# Antibody changes against a bacterial DUF3330 domain-containing protein

Target, a bacterial DUF3330 domain-containing protein: MTPRYAILTCPVCWNEIELDDKTITYNFKEYIFTFCSQECYNKFNEEPNYYIEIMLSSINHKCSCGGNCCCNE

Starting antibody Fv, heavy and light variable domains: VH: QVQLVESGPEMRKPGESLKISCKTSGYSSTYHFIAWVRQLPGKGLQWMGIIYLRSGEARYHPSVQGHVTMSTDSSLTTAYLQWSSLKASDTGIYYCARANLYELEPLIMDSWGQGTLVTVSS VL: DIQLTQSPDSLAVSLGERATINCKSSQSLLFRSTQRNYLAWYQHKSGQPPKLLFFWASTRASGVSDRFSGSGSGTDFTLTIDNLQAEDVALYYCQHLKGSPKNFGQGTKLEIK

Modelled complex:
Amino acid sequence: MTPRYAILTCPVCWNEIELDDKTITYNFKEYIFTFCSQECYNKFNEEPNYYIEIMLSSINHKCSCGGNCCCNE
Amino acid sequence: QVQLVESGPEMRKPGESLKISCKTSGYSSTYHFIAWVRQLPGKGLQWMGIIYLRSGEARYHPSVQGHVTMSTDSSLTTAYLQWSSLKASDTGIYYCARANLYELEPLIMDSWGQGTLVTVSS
Amino acid sequence: DIQLTQSPDSLAVSLGERATINCKSSQSLLFRSTQRNYLAWYQHKSGQPPKLLFFWASTRASGVSDRFSGSGSGTDFTLTIDNLQAEDVALYYCQHLKGSPKNFGQGTKLEIK
């Protein structure tokens, strides 16, 4: 079982999200996408792959470069 | 290794149009968020908004909404900032910056262009 | 909209001494879910682009001297520069990263006394 990583920036409005028990989420592979509103979630559902690509292409992975790890940007 | 190179200084009169550019290089340039930040005379830095280069979709600070337009070129490697009608109050330095998600959270401006001086005077 | 107020507007500090710059937010920048404060600090030297110093209030960006430190939580934040050097003369800005618009503070000018 692979843990999922929450993306705390809304894919639609690009604003930062503080999680609470009412936060709308969407699971994709190892990620949990979060949304600031129902309106943003509805827009996301019109073209999910478009918004997923926006967020995943913009990740700057912090890593330890003591080995052969992910130190590309 | 990301590099952002902005277009050169511009001089204009009020009412004229202008388009300045920010060219990206150094990795897959088609997947950048580019923010625009300006510094007006005697003022501090002002965040103007952000664009996703691949789609051209943008978000604007309310104070510049409707006055400036952010866009991208067909190669999806250059961000543009443009005015259809400049004001003297637009005089200032305009920076572009790459914004990335850090640990899946905020978009942080971690690389900056050298700035474009825009002078608008009668 | 979240507003950031820096203090002082300017300060002069002797070489080798400590400079302290404060930033106050109109709303809390602490996200309870992550226990992080969504605030960044920038250094802006004349003739250069701004340089990121800190994000999450206290996380040092790559290439930033350990003489710099960021601290604070909620609405009150501090940038501290120990053992002040001539190269530290600059404008310093805080910026919030909690939604939009992502306003900067008005800036603080740091000079050598």

The target site spans loop residues Tyr5 to Leu19, strand residue Tyr31, helical residues from Tyr50 to Ser58, and the following loop up to Ser64. Numbering is sequential along each chain, not by an antibody convention. All structures and binding effects here are predictions, not experimental measurements. Each mutant is compared with the parent sequence, the best design so far.

## Histidine in place of heavy Tyr31, phenylalanine in place of heavy Leu104

These changes, in CDR-H1 and CDR-H3, leave predicted binding about the same. Neither the starting design nor the mutant can be placed reliably on the target, so contacts offer no explanation. The parent sequence stays.

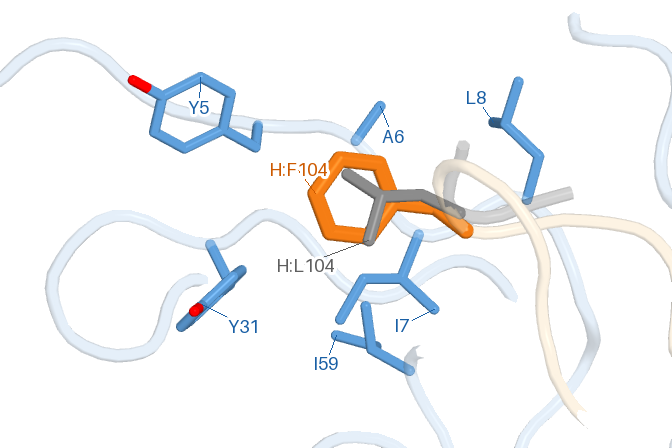
Phenylalanine in place of heavy Leu104 near target Tyr5, Ile7, Leu8, Tyr31 and Ile59, with the old side chain gray, the new one orange and the target blue. Throughout, dashed lines are the polar contacts of just the one model drawn; the description keeps to bonds found in a majority of the models.

## Tyrosine in place of light Ser100

Predicted binding is stronger with this CDR-L3 change, and the mutant becomes the parent sequence. The antibody now has a defined position, with the tyrosine lying against target Trp14 and hydrogen-bonding to its backbone. The ring probably supplies a contact surface that serine lacks.

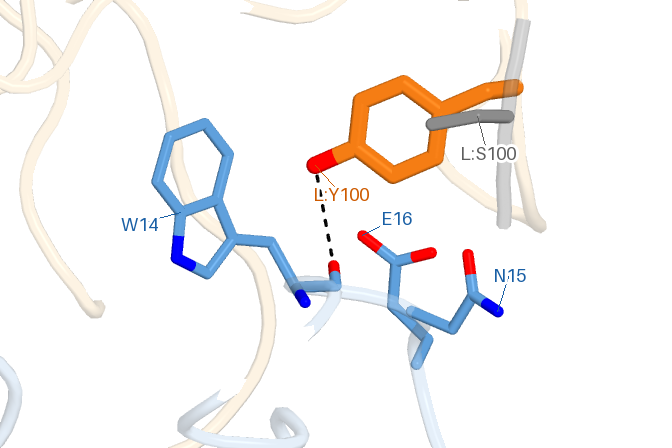
Tyrosine in place of light Ser100, with target Trp14, Asn15 and Glu16.

## Methionine in place of heavy Phe33

This CDR-H1 change gives a predicted loss and is dropped. The phenylalanine touches target Trp14, Ile54 and Ser58, whereas the mutant's placement is uncertain. A flexible chain may fill this largely hydrophobic space less well than a flat ring.

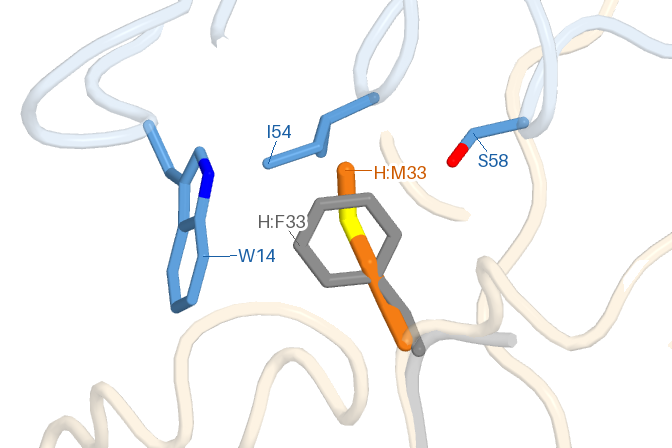
Methionine in place of heavy Phe33, with target Trp14, Ile54 and Ser58.

## Lysine in place of light Gly99

Predicted binding is weaker, so glycine stays. Its backbone, in CDR-L3, hydrogen-bonds to target Glu16. Although lysine could in principle pair with that acid, the mutant has no dependable orientation, suggesting that a long side chain disturbs the close approach.

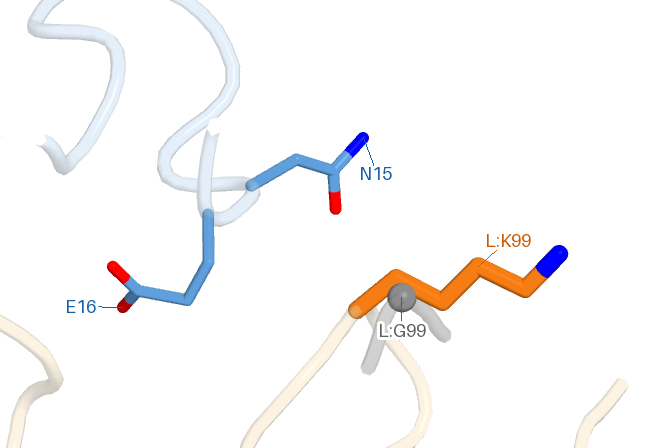
Lysine in place of light Gly99, with target Asn15 and Glu16.

## Leucine in place of both light Arg32 and light Gly99

The pair brings a large predicted loss and is discarded. In the parent sequence, the backbone of Arg32 in CDR-L1 hydrogen-bonds to target Glu18, and that of Gly99 to target Glu16. The mutant cannot be positioned with confidence. Removing a positive charge near these acids and crowding the glycine site could both contribute.

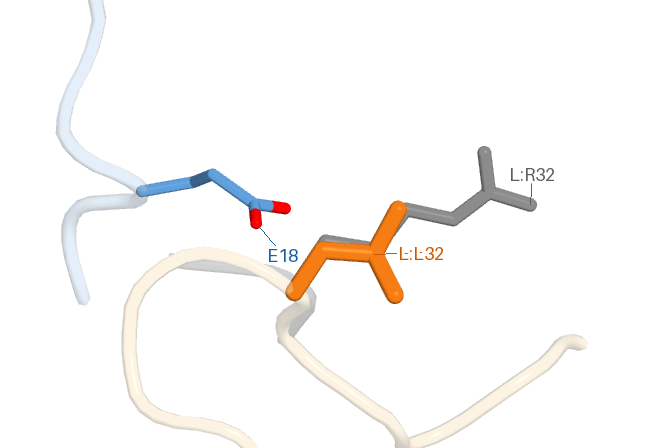
Leucine in place of light Arg32, overlaid on the parent's pose, with target Glu18.

## Valine in place of heavy Leu101

Predicted binding weakens with this CDR-H3 change, which is not kept. The leucine rests against target Thr9, Met55, Ser58 and Ile59, and forms backbone-to-backbone hydrogen bonds with target Ser58 and Asn60. The mutant's arrangement is unresolved, perhaps because valine is too short to reach the same surface.

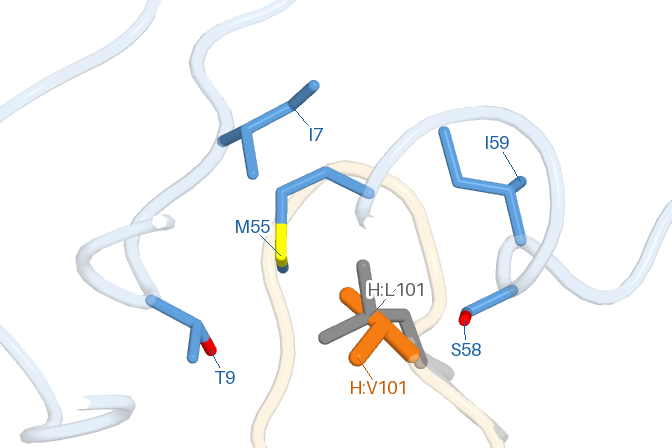
Valine in place of heavy Leu101, with target Ile7, Thr9, Met55, Ser58 and Ile59.

## Glycine in place of heavy Leu101

Predicted binding is much weaker, and leucine remains. Again no reliable complex emerges. Glycine removes the side chain that meets target Met55 and Ile59 and may also loosen the loop. Alongside valine, this suggests that the penalty grows as hydrophobic bulk is removed.

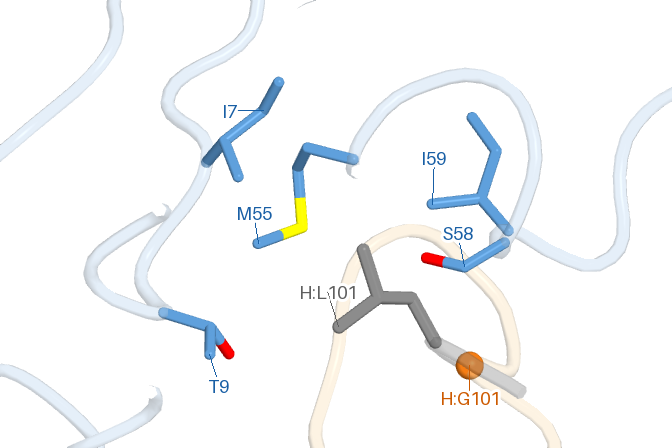
Glycine in place of heavy Leu101, with target Ile7, Thr9, Met55, Ser58 and Ile59.

## Serine in place of heavy Arg54

Predicted binding is essentially unchanged, and the parent sequence stands. The CDR-H2 arginine forms a salt bridge with target Glu53, while serine makes no lasting contact. Elsewhere, light Ser33 gains a hydrogen bond to target Glu18. The bridge seems dispensable, or its loss is offset.

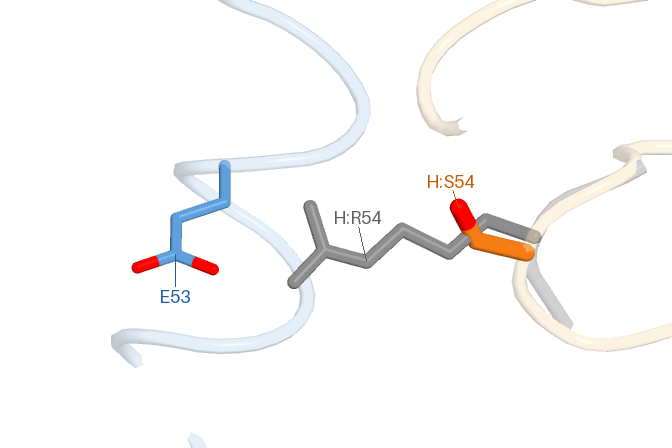
Serine in place of heavy Arg54, with target Glu53.

## Phenylalanine in place of light Tyr38, tyrosine in place of light Lys102

A large predicted loss follows, and the pair is set aside. Both original residues meet target Glu16: Tyr38 in CDR-L1 lies against it, and Lys102 in CDR-L3 forms a salt bridge. The mutant lacks that positive charge and has no well-defined placement, but this result alone cannot separate the changes.

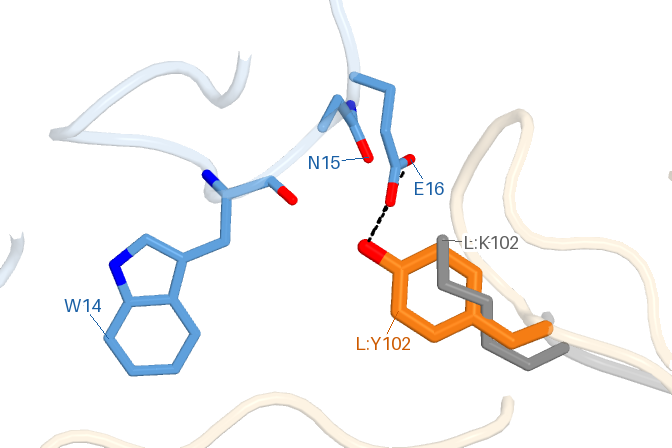
Tyrosine in place of light Lys102, with target Trp14, Asn15 and Glu16.

## Phenylalanine in place of light Tyr38

Alone, this change is neutral for predicted binding and is not adopted. The ring still touches target Glu16, so the hydroxyl appears unnecessary. The preceding loss therefore probably stems from replacing light Lys102.

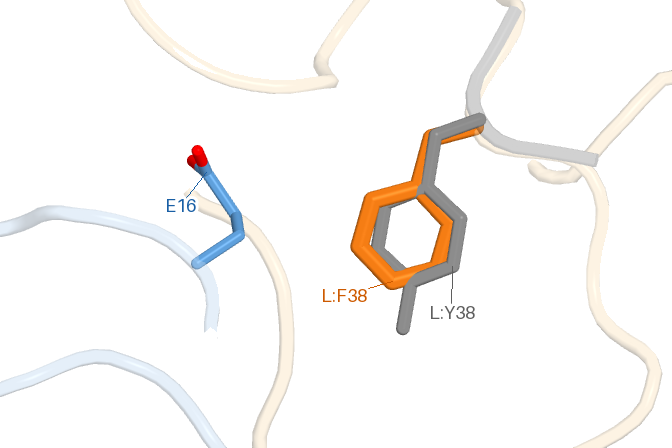
Phenylalanine in place of light Tyr38, with target Glu16.

## Arginine in place of light Gly99

The result is a predicted loss, so glycine is retained. The parent's backbone hydrogen bond to target Glu16 gives way to an uncertain complex. As with lysine, room or backbone flexibility seems to matter more here than complementary charge.

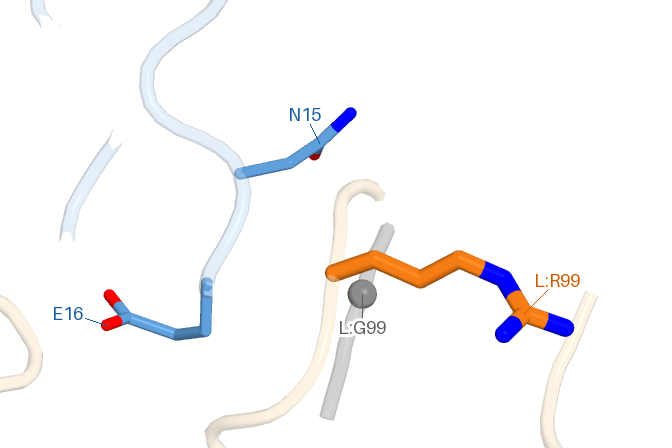
Arginine in place of light Gly99, with target Asn15 and Glu16.

## Tyrosine in place of light Phe31, tryptophan in place of light Tyr38

Together these CDR-L1 changes weaken predicted binding, and neither is kept. Phe31 lies along target Glu16, Ile17 and Glu18, with Tyr38 also against Glu16. The mutant does not settle convincingly on the target. Either larger side chain might crowd this stretch.

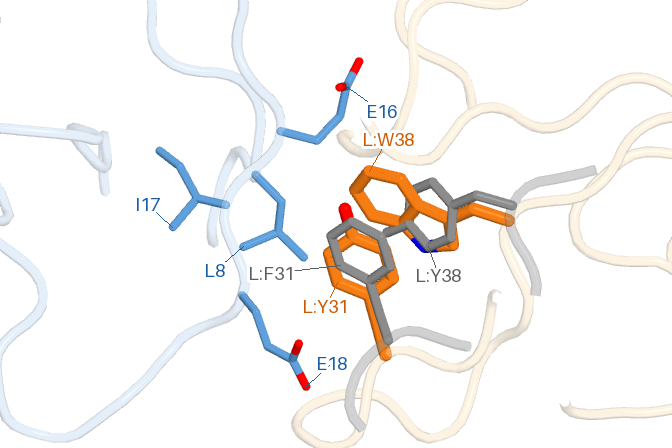
Tyrosine in place of light Phe31 and tryptophan in place of light Tyr38, with target Leu8, Glu16, Ile17 and Glu18.

## Threonine in place of heavy Pro106, asparagine in place of light Phe31

This mutant shows a large predicted gain and becomes the parent sequence. In CDR-H3, proline sits against target Glu16, whereas threonine only grazes target Thr9 and Glu16. The asparagine trades phenylalanine's broad contact for a hydrogen bond to the target Ile17 backbone, while still touching Glu18.

Light Arg32 gains side-chain contact and a salt bridge with target Glu18, and heavy Glu57 gains a hydrogen bond to target Tyr50. Heavy Leu101 loses contact with target Thr9, heavy Leu104 with target Ala6, and light Ser33 loses its backbone hydrogen bond to target Glu18. A small amide plausibly suits this acidic stretch, but neither change can be credited alone.

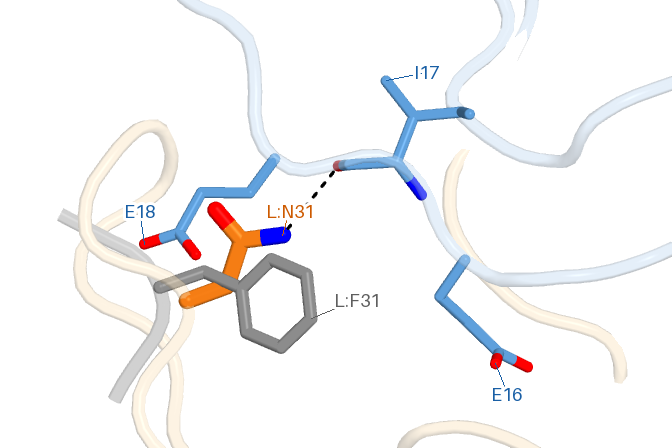
Asparagine in place of light Phe31, with target Glu16, Ile17 and Glu18.

## Tryptophan in place of heavy Phe33, histidine in place of heavy Asn100

Predicted binding is weaker, and both changes are dropped. Tryptophan keeps contact with target Trp14 and Ser58 but not Ile54. In CDR-H3, histidine fails to hold asparagine's contact with target Asn60. Heavy Tyr52 shifts its hydrogen bond from target Ser57 to the Ile54 backbone, and heavy Ser55 disengages from target Tyr50. Either bulkier residue could be displacing the heavy chain along the helix.

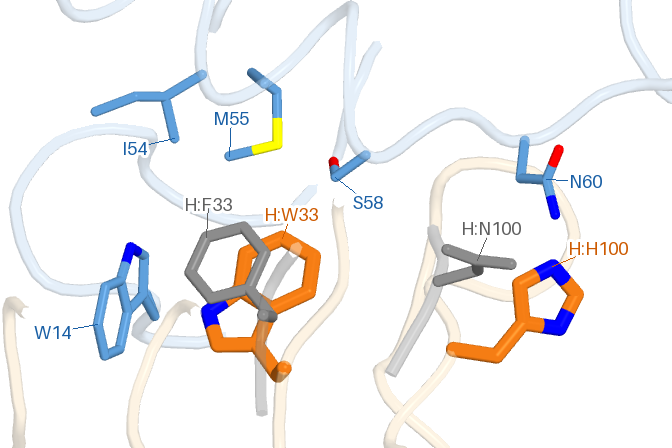
Tryptophan in place of heavy Phe33 and histidine in place of heavy Asn100, with target Trp14, Ile54, Met55, Ser58 and Asn60.

## Threonine in place of heavy Asn100

This change yields a predicted gain and is carried forward. Asparagine only touches target Asn60, while threonine also hydrogen-bonds to it, as heavy Asp110 now does. A compact hydroxyl-bearing side chain seems well matched to the target's amide.

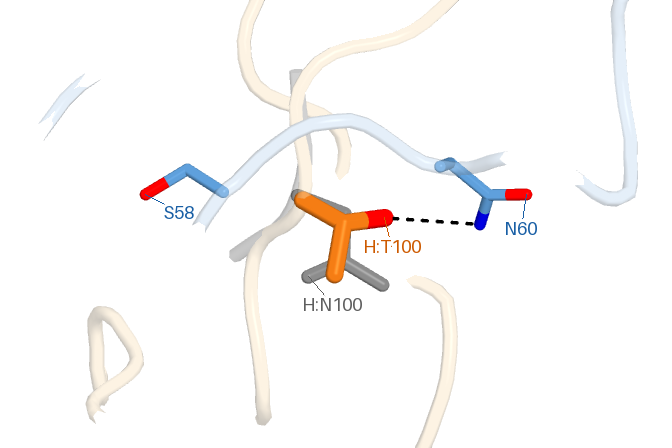
Threonine in place of heavy Asn100, with target Ser58 and Asn60.

## Final design and interface preferences

The best design carries light Asn31 and Tyr100 with heavy Thr100 and Thr106. Its interface is modelled with confidence, and predicted binding is much stronger than at the start.

Final sequence: VH: QVQLVESGPEMRKPGESLKISCKTSGYSSTYHFIAWVRQLPGKGLQWMGIIYLRSGEARYHPSVQGHVTMSTDSSLTTAYLQWSSLKASDTGIYYCARATLYELETLIMDSWGQGTLVTVSS VL: DIQLTQSPDSLAVSLGERATINCKSSQSLLNRSTQRNYLAWYQHKSGQPPKLLFFWASTRASGVSDRFSGSGSGTDFTLTIDNLQAEDVALYYCQHLKGYPKNFGQGTKLEIK

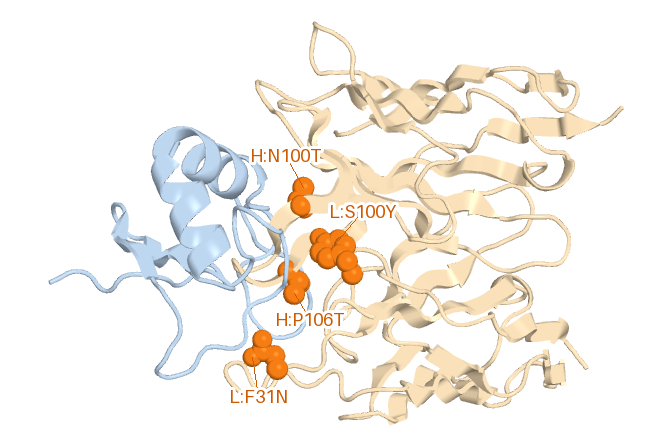
The final complex, with the target pale blue, the antibody pale orange and side chains that differ from the start as orange spheres.

The predictions favor aromatic rings around target Trp14, supplied by light Tyr100 and heavy Phe33, and a leucine-sized hydrophobe at heavy 101 against target Met55 and Ile59. Heavy Leu104 adds nonpolar contact with target Tyr5, Ile7, Tyr31 and Ile59. Target Asn60 suits a small hydrogen-bonding residue at heavy 100. Along target Glu16 to Glu18, the models favor glycine at light 99, a positive lysine at light 102, and light Asn31 in combination with heavy Thr106.

They disfavor long side chains at light 99, shorter ones at heavy 101, methionine at heavy 33 and, probably, losing the charge at light 102. Heavy Arg54 and the hydroxyl of light Tyr38 appear to matter little.